The target is tubulin-specific chaperone A from a heterotrich ciliate, a small protein that takes part in the folding of tubulin. The sequence used here may be one domain of it.

Target sequence: MDIIYKMEADNKRQLKIKSGVVKRITREHDSYQKEIQKDKDRIEKLRDNNGGEHAIRKQEEVLQETIQMIPNTKKRLQDALEDLCNFMKENDTDQEMISSEEWAESNRIVEQAREVFF

The site lies on two helical stretches, Val21 to Lys45 and Gln59 to Arg76. It is rich in charge: Arg24, Arg27, Lys34, Lys38, Arg42, Lys45 and Arg76 are basic, Glu28, Glu35 and Glu65 are acidic, and Tyr32, Val62 and Met69 offer less polar surface between them. The binder is a 91-residue minibinder that meets this site with its helices 1 and 2.

Starting binder sequence: VSDLELRIRVFRRRQEIRISEFIEKLKKAKSPEEKLKLARDFIDEFEKDAENFLEILADDGPPDPVAEEFYEEYYGRRIYIFLLIYFAFLQ

In silico complex, binder last:
């Protein structure tokens, strides 16, 4: 096996894995935000239609559980983003890496993930 | 409880509420056309939400046993929902 080609494949594979993790956690965060809004709309509809206090209470419990996932998701995203950025810094003088489409995609993923915090 | 188990638990609870709402709407439906519309809308939303969550759980690394258990549960729930629709049309 050509050790140079194996090393290049391993680095690009690691980049894709790490950026994939960041991308999925960013998507998870966005999903929770959308579900929070849907839950609020459901509760409003239940109150407007006399849906009953038990149904409203159950829906409010799930809303609060979903809101509580946000700090945990942000912590996971921060950790994954730091891991990805550290890996990219370790490889930022490798011309095969930095000229790759995987690298360009990783930069787009980093930019999108950082918006969660600002 | 692991972070992954908590994420699955919250998703599972939300889906249980949506299934309960769907069953109640089916009981109130007066016509086969209304039942069919409710079923189509529910199935589309259920599968879309589950597929999105499965993609969030996906990892290029080693398999996670908790995620594998959820995959098996998801396929069982899908069959259960089809049976509910089938029995609703029989009545």

Every structure and every change in binding described here is computed; nothing has been tested at the bench, so whether any of these designs binds is unknown. Each round applies its swaps to the best design so far, and only a design that ranks higher replaces it.

The first round makes the swaps Arg14Val/Glu45Asp, in helices 1 and 2. The variant ranks lower, and the best design so far stands. Arg14 packs on target Glu35 and Val62, with a salt bridge to Glu35 and a hydrogen bond to Thr66; Glu45 pairs with target Arg42. The variant has no reliable modelled placement, so its new contacts can't be read. A likely factor is that valine has no charge to offer Glu35, though the shorter acid at 45 may also matter.

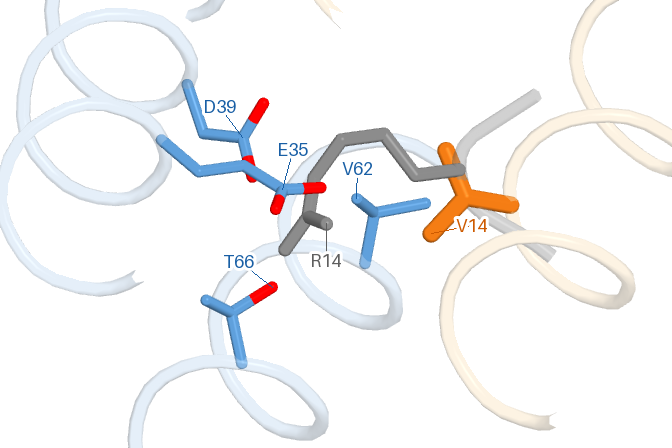
Close-up of Arg14Val near target Glu35, Asp39, Val62 and Thr66, with the old side chain gray, the new one orange and the target's residues blue. Here and below, any dashes link polar atoms that lie close in one sampled model; the description keeps to bonds found in a majority of the models.

The next round pairs Arg7Leu in helix 1 with Asp59Glu in helix 2. Predicted binding is weaker, and neither swap is kept. Arg7 lies across target Glu28, Met69 and Arg76 and forms a salt bridge with Glu28, despite having Arg76's like charge close by. Asp59 pairs with target Arg24. Leucine can still pack but cannot pair with Glu28, which may be the cost; the model gives no trustworthy pose to confirm it.

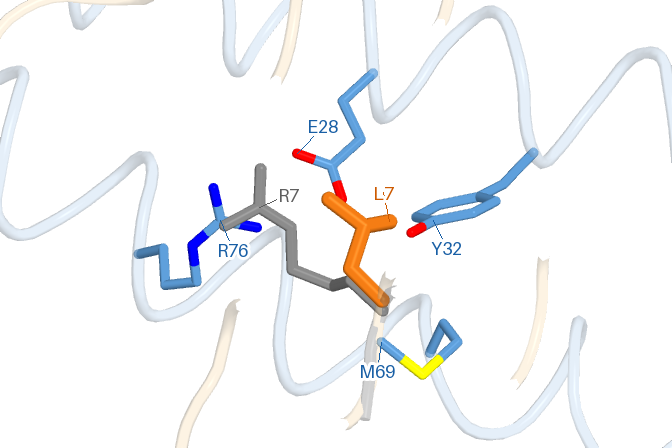
Close-up of Arg7Leu, laid onto the earlier design's pose, near target Glu28, Tyr32, Met69 and Arg76.

Now Arg7Ile/Glu55Trp/Asp59Leu. This triple is expected to be a weaker binder than the best design so far, which is retained. All three original residues hold salt bridges: Arg7 with target Glu28, Glu55 with Arg27, Asp59 with Arg24. Each replacement is uncharged, so the likeliest reason is the loss of that pairing, most plainly the two acids that face arginines. The variant's own interface remains unresolved.

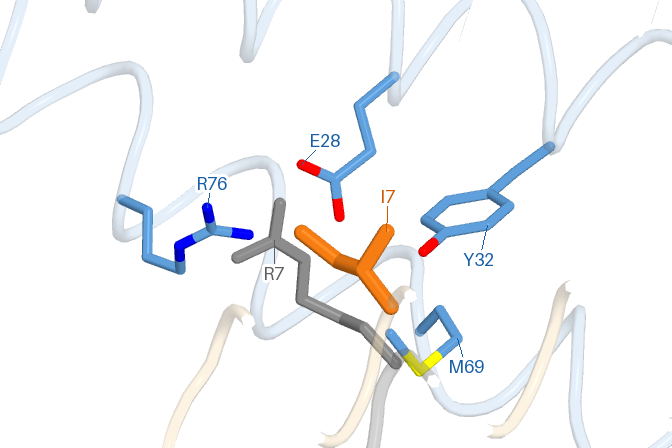
Close-up of Arg7Ile near target Glu28, Tyr32, Met69 and Arg76.

Arg13Phe/Glu21Phe/Glu45Asp comes next, two aromatic swaps in helix 1 and a shortened acid in helix 2. It ranks lower and goes no further. Arg13 bridges to target Glu61 and Glu65, while Glu21 and Glu45 both pair with target Arg42. Phenylalanine can't form a salt bridge with either partner, which probably hurts, but with no dependable pose the three swaps can't be told apart.

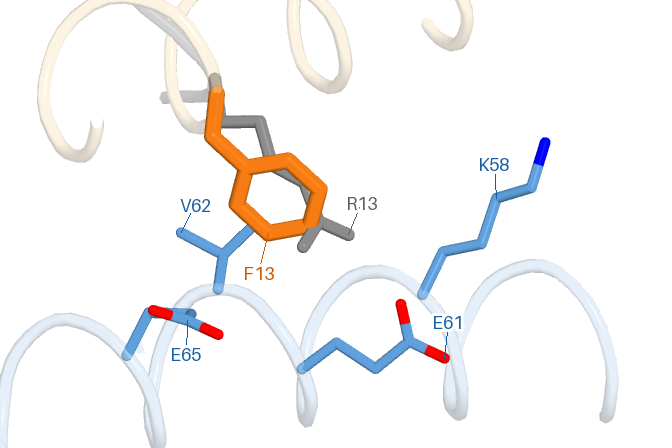
Close-up of Arg13Phe near target Lys58, Glu61, Val62 and Glu65.

The following round tries Arg7Ile/Glu45Lys/Ile56Leu. Predicted affinity is lower, so the best design so far is unchanged. Arg7 and Glu45 hold the salt bridges already described, and Ile56, in helix 2, packs on target Glu28. Lysine at 45 would bring a positive charge towards target Arg42, a plausible source of repulsion. Ile56Leu is a milder change of shape, and the modelling doesn't place the variant well enough to show its effect.

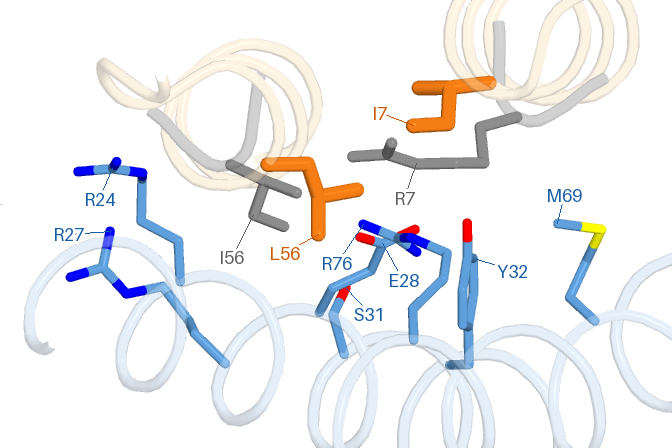
Close-up of Arg7Ile and Ile56Leu, laid onto the earlier design's pose, near target Arg24, Arg27, Glu28, Ser31, Tyr32, Met69 and Arg76.

Asp3Glu/Ala58Leu/Asp60Leu touches the start of helix 1 and the end of helix 2. The result ranks below the best design so far and is dropped. Asp3 makes a hydrogen bond to target Asn72 and a salt bridge with Arg76. Ala58 makes a hydrogen bond to Arg24 through its backbone, and Asp60 only grazes Ile17 and Arg24. Glutamate keeps the charge at 3, so the larger leucine at 58 may be the greater disturbance; without a firm pose, that stays a guess.

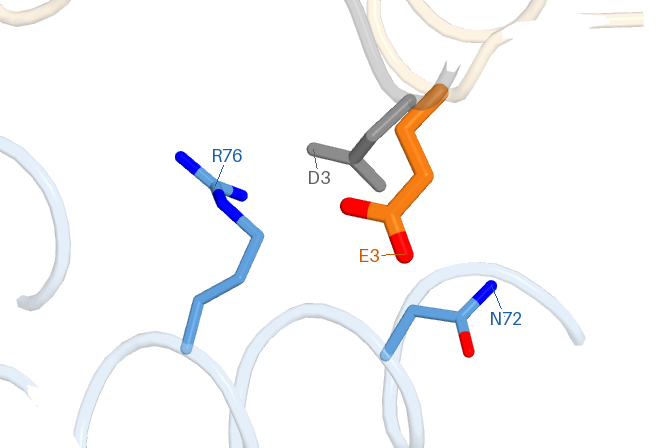
Close-up of Asp3Glu near target Asn72 and Arg76.

Three helix 1 swaps follow: Leu6Phe/Arg14Met/Ile17Leu. Predicted binding is far stronger, and all three are carried forward. Position 6, previously without a steady target contact, now packs on target Glu65, Gln68 and Met69. Met14 gives up the salt bridge with Glu35 but packs on Ser31, Tyr32 and Glu35, and residue 17 moves its packing from Lys58 and Val62 to Arg42. The whole pose shifts: Arg9 gains a salt bridge with Glu65 and Val10 packs on Tyr32 and Glu65, while Asp3, Arg7 and Arg13 lose their bridges to Arg76, Glu28 and Glu61. Greater nonpolar contact probably outweighs the lost pairs, but the gain belongs to the set.

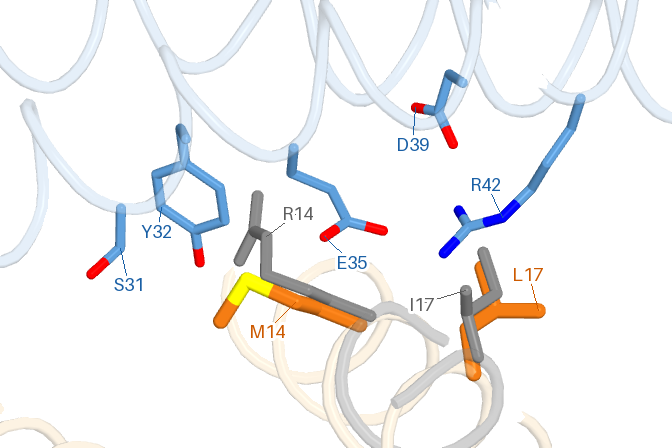
Close-up of Arg14Met and Ile17Leu, with the old binder laid onto the new pose, near target Ser31, Tyr32, Glu35, Asp39 and Arg42.

On that new design, the next round makes Glu21Asp/Ile43Val/Asp60Glu. It ranks higher and becomes the best design so far. Asp21 keeps the salt bridge with target Arg42, and position 43 has no steady target contact before or after. Glu60 gains a salt bridge with Arg76, and the unchanged Glu45 gains one with Lys38. Extra charge pairing is a reasonable explanation, with glutamate's longer reach perhaps helping at 60.

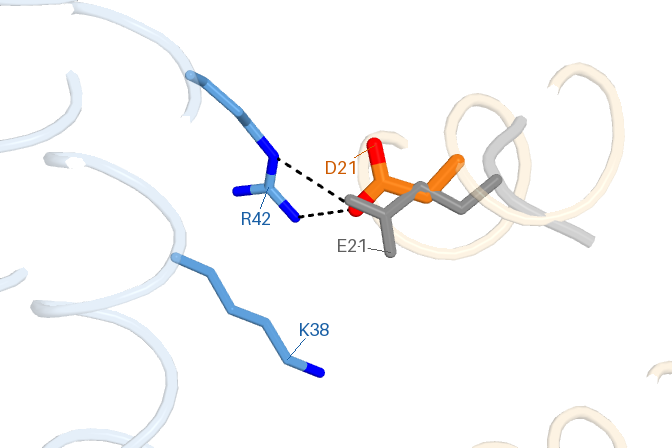
Close-up of Glu21Asp near target Lys38 and Arg42.

Val1Met/Arg9Phe/Asn52Leu spans the N-terminal loop and helices 1 and 2. The variant is expected to be a much weaker binder, and the previous design stays. Val1 has no steady target contact, whereas Arg9 pairs with target Glu65. Asn52 packs on Arg24 and Arg27, and its side chain hydrogen-bonds to the backbone of Arg24. Leucine cannot make that hydrogen bond and phenylalanine cannot make the salt bridge; either loss, or both, could contribute, but the new interface is not modelled with confidence.

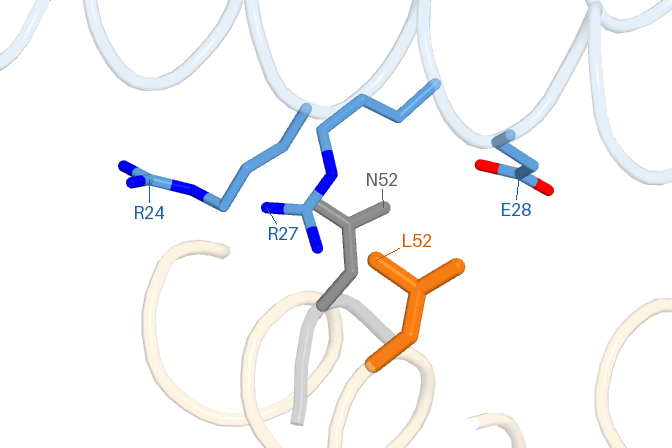
Close-up of Asn52Leu near target Arg24, Arg27 and Glu28.

Arg9Phe returns in the next round with different partners, as Arg9Phe/Lys28Glu/Phe89Leu. This one ranks level with the best design so far, so it isn't adopted. Phe9 loses the salt bridge and only brushes target Glu65; positions 28 and 89 have no steady target contact in either version. Arg18 gains a salt bridge with Glu35, while Val10's packing on Glu65 and Glu45's bridge to Lys38 disappear. Gains and losses of charge pairing may roughly cancel.

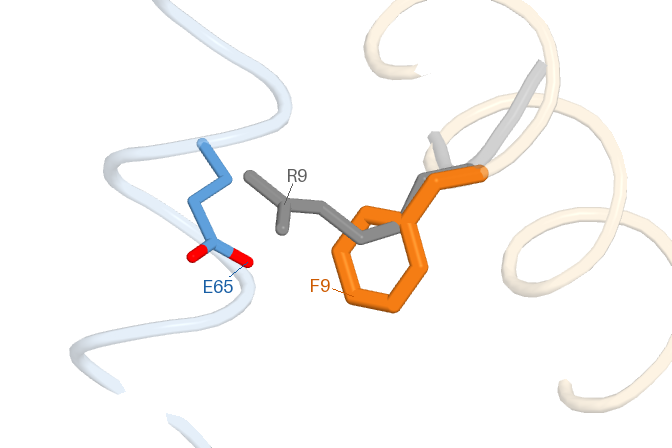
Close-up of Arg9Phe near target Glu65.

Arg18Val/Ile56Leu/Asp59Ile is the next set. Predicted affinity drops, and the set is discarded. Here the pose can be read. Arg18 sits near the like charge of target Lys38, which Val18 hardly reaches. Leu56 still packs on Arg24 and Glu28 and adds Ile25. Ile59 keeps its packing on Val21 but loses Asp59's salt bridge with Arg24. Elsewhere, Arg7 and Glu45 gain bridges to Glu28 and Arg27, but Asp3 loses its hydrogen bond to Asn72 and Arg7 its packing on Asn72 and Arg76. The lost charge at 59 may weigh most, though the swaps aren't separated.

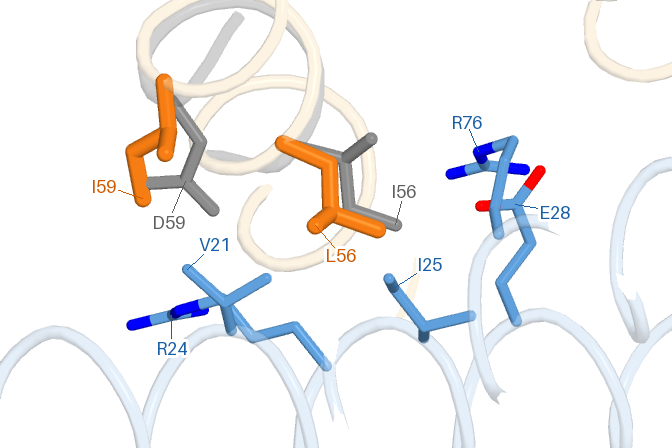
Close-up of Ile56Leu and Asp59Ile near target Val21, Arg24, Ile25, Glu28 and Arg76.

Another round keeps Ile56Leu but joins it to Phe11Glu in helix 1. The pair ranks far lower, leaving the best design so far in place. Phe11 scarcely meets target Tyr32, and Ile56 packs on Arg24 and Glu28. The direct contacts of Phe11 don't account for so large a fall. Replacing a large aromatic with a charged side chain may upset the binder itself, but the variant's pose is too uncertain to tell.

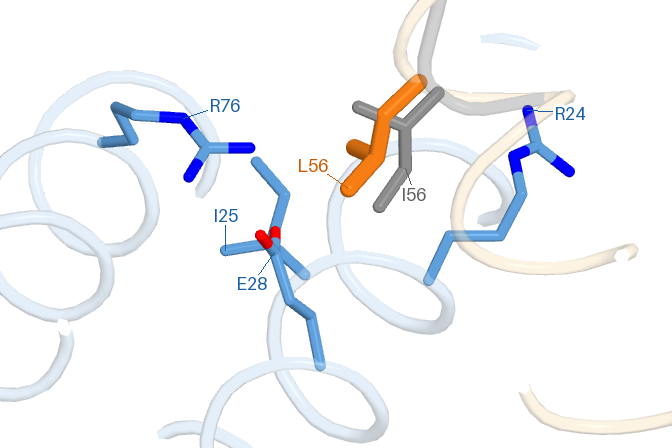
Close-up of Ile56Leu, laid onto the earlier design's pose, near target Arg24, Ile25, Glu28 and Arg76.

The swaps Asp3Asn/Arg18Phe/Asn52Ala come next. Predicted binding is much weaker, and none is retained. Asp3 hydrogen-bonds to target Asn72, Arg18 lies near Lys38, and Asn52 has its packing and its hydrogen bond to the backbone of Arg24. Alanine is too small and nonpolar to replace Asn52's role, a likely part of the loss. Asparagine at 3 remains polar but drops the negative charge; no settled interface shows how much that matters.

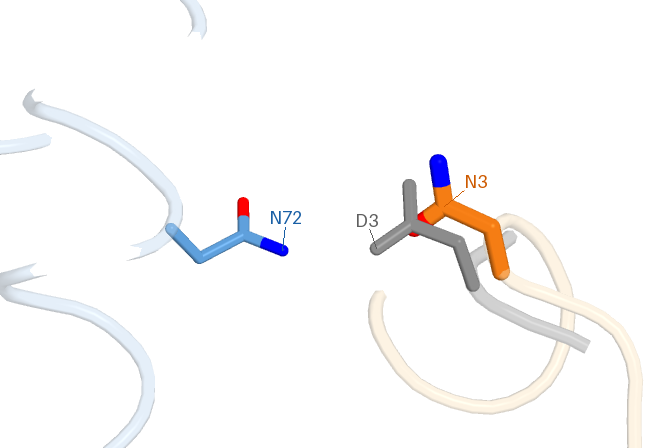
Close-up of Asp3Asn, laid onto the earlier design's pose, near target Asn72.

Leu17Val/Asp49Lys/Asn52Leu gives a variant that ranks lower than the best design so far and is set aside. Val17 still packs on target Arg42. Lys49 keeps the hydrogen bond to Ser31 but loses Asp49's salt bridge with Arg27, and Leu52 keeps its packing on Arg24 and Arg27 without the hydrogen bond to the backbone of Arg24. Glu55 also loses its bridge to Arg24. Putting a positive charge at 49 beside an arginine is the plainest likely fault, with the lost polar contact at 52 a possible second.

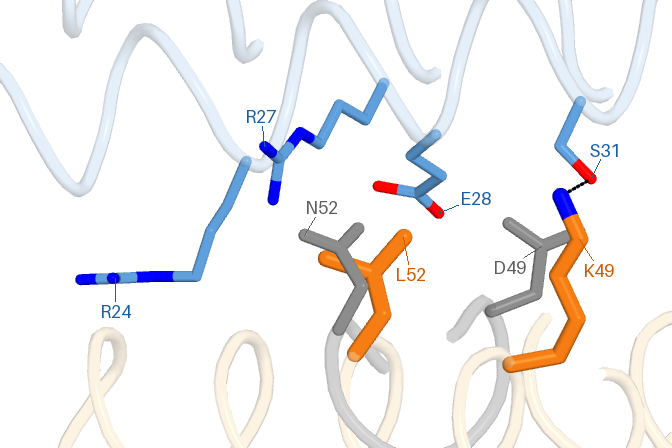
Close-up of Asn52Leu and Asp49Lys near target Arg24, Arg27, Glu28 and Ser31.

Helix 2 is changed again with Lys48Asp/Asn52Trp. Predicted binding is weaker, so both swaps are left out. Position 48 grazes target Arg27 either way. Trp52 packs on Arg27, Glu28 and Ser31 but gives up the hydrogen bond to Arg24's backbone. Arg7 and Arg18 gain salt bridges with Glu28 and Glu35, yet Asp3 loses its hydrogen bond to Asn72, and Phe6 and Arg7 lose some packing. The bulk of tryptophan may displace more than it adds.

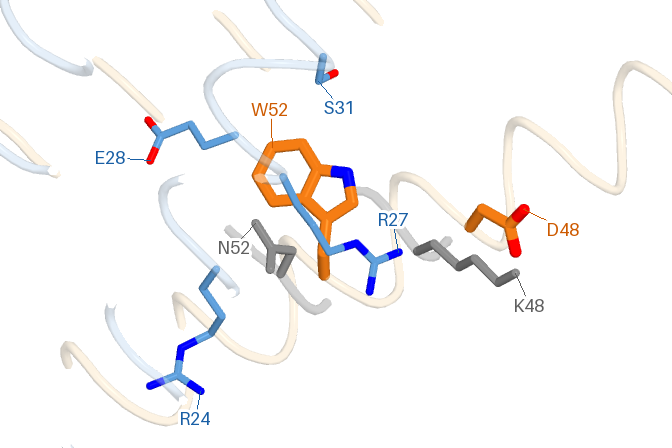
Close-up of Asn52Trp and Lys48Asp near target Arg24, Arg27, Glu28 and Ser31.

Three neighbors in helix 1 change together in Arg9Asn/Val10Lys/Phe11Met. The triple ranks far below the best design so far and is rejected. Arg9 pairs with target Glu65, Val10 packs on Tyr32, Glu65 and Met69, and Phe11 makes only slight contact with Tyr32. Lysine puts a charge where a small nonpolar side chain packs, which probably contributes. No convincing pose emerges to divide the blame.

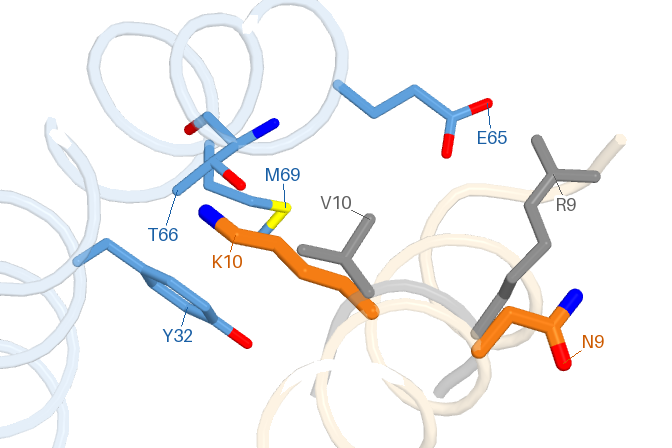
Close-up of Val10Lys and Arg9Asn, laid onto the earlier design's pose, near target Tyr32, Glu65, Thr66 and Met69.

Arg7Glu/Lys48His/Ile56Arg follows. It is expected to be a far weaker binder, and the best design so far holds. Arg7 packs on target Met69, Asn72 and Arg76, Lys48 skims Arg27, and Ile56 packs on Arg24 and Glu28. Glu7 might seem suited to nearby Arg76, but any such benefit doesn't rescue the set. Arginine at 56 adds positive charge beside Arg24, a likely penalty, though the modelled interface is too unsure to prove it.

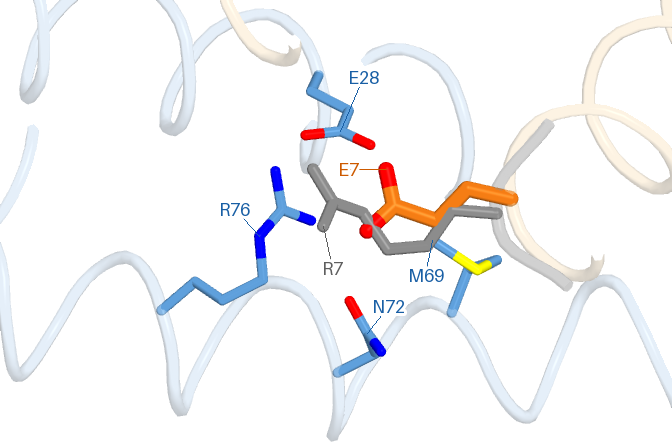
Close-up of Arg7Glu, laid onto the earlier design's pose, near target Glu28, Met69, Asn72 and Arg76.

Then come Phe6Tyr/Phe11Pro/Asp49Asn. Predicted affinity is far lower, and the three swaps are abandoned. Phe6 packs on target Glu65, Gln68 and Met69; Asp49 has a salt bridge with Arg27 and a hydrogen bond to Ser31. Phe11 has little target contact, but proline tends to break a helix, so that swap is a strong suspect. Asparagine also lacks the charge to pair with Arg27. The effect of tyrosine's added hydroxyl can't be isolated, and the pose is unreliable.

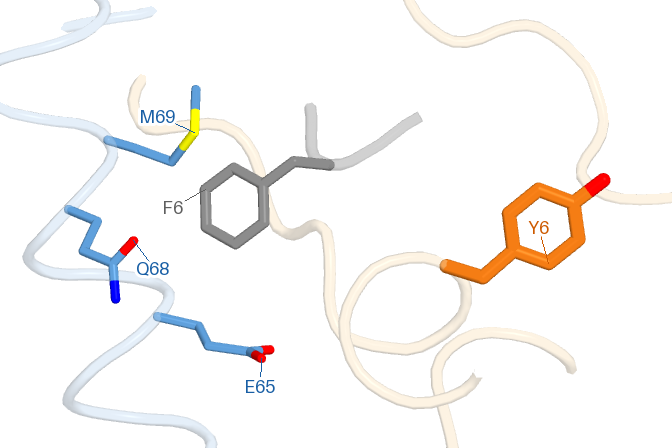
Close-up of Phe6Tyr, laid onto the earlier design's pose, near target Glu65, Gln68 and Met69.

Leu36Ile/Phe70Leu changes helices 2 and 3 at positions with no steady target contact. This pair ranks higher and is carried forward. Neither new side chain touches the target steadily. Instead, Arg18 gains a salt bridge with target Glu35 and a hydrogen bond to the backbone of Ser31, while Glu45 loses its bridge to Lys38. The improvement may come through Arg18, but the contacts don't show how two distant swaps bring that about.

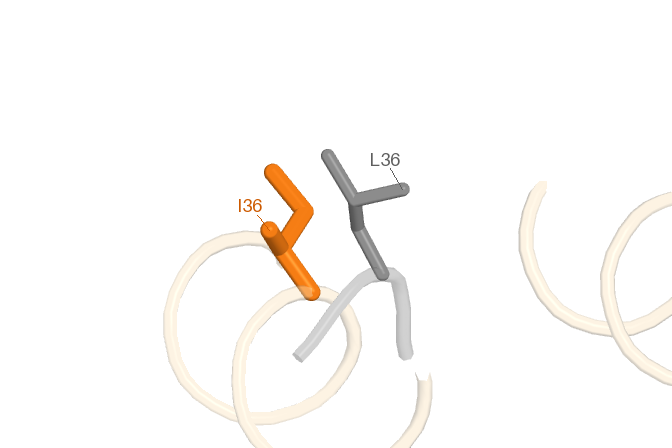
Close-up of Leu36Ile, with no target residue close enough to be drawn.

That last design is the best overall, and it ranks far higher than the start. It carries Leu6Phe, Arg14Met, Ile17Leu, Glu21Asp, Leu36Ile, Ile43Val, Asp60Glu and Phe70Leu, and its interface is modelled with confidence.

Final binder sequence: VSDLEFRIRVFRRMQELRISDFIEKLKKAKSPEEKIKLARDFVDEFEKDAENFLEILADEGPPDPVAEELYEEYYGRRIYIFLLIYFAFLQ

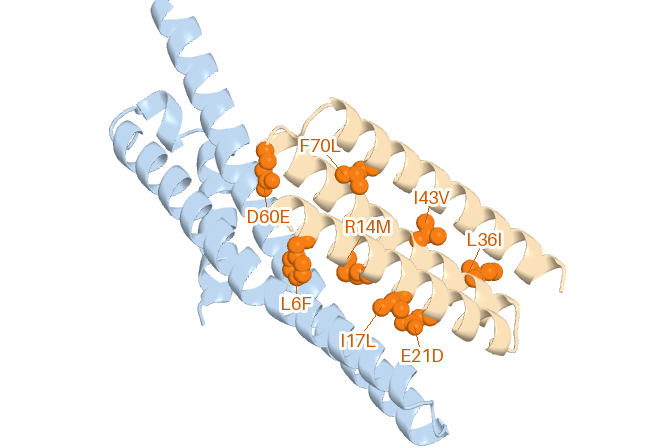
The whole final complex, with the target pale blue, the binder pale orange and the side chains that differ from the start shown as orange spheres.

For this target, the predictions favor a helix 1 that mixes nonpolar packing with selected charges. Phe6, Val10, Met14 and Leu17 supply the packing, around Met69, Tyr32 and Arg42. An aromatic at 6 and a flexible nonpolar side chain at 14 arrive with the largest gain, though never alone. Arg13 and Arg18 suit the acidic Glu65 and Glu35, and Arg7 is best left as arginine: leucine, isoleucine and glutamate all appear in sets that rank lower. Arg9 is less certain, since phenylalanine there accompanies both a level result and a much weaker one.

Helix 2 needs acids facing the target's arginines and lysines. Asp49, Glu55 and Asp59 pair with Arg27 or Arg24, and Glu45 and Glu60 reach Lys34 and Arg76; in helix 1, Asp21 does the same for Arg42. Asn52 calls for a side chain that both packs and hydrogen-bonds to Arg24's backbone, as leucine, alanine and tryptophan all come with weaker predicted binding. Ile56 should stay nonpolar, and even leucine has yet to appear in a better set.

What to avoid is positive charge next to Arg24, Arg27 or Arg42, nonpolar replacements for the paired acids, and changes at Phe11, where every set tried ranks far lower despite its slight target contact. Most swaps were made in company, so these are leanings for single positions rather than proofs, and all of them await a test at the bench.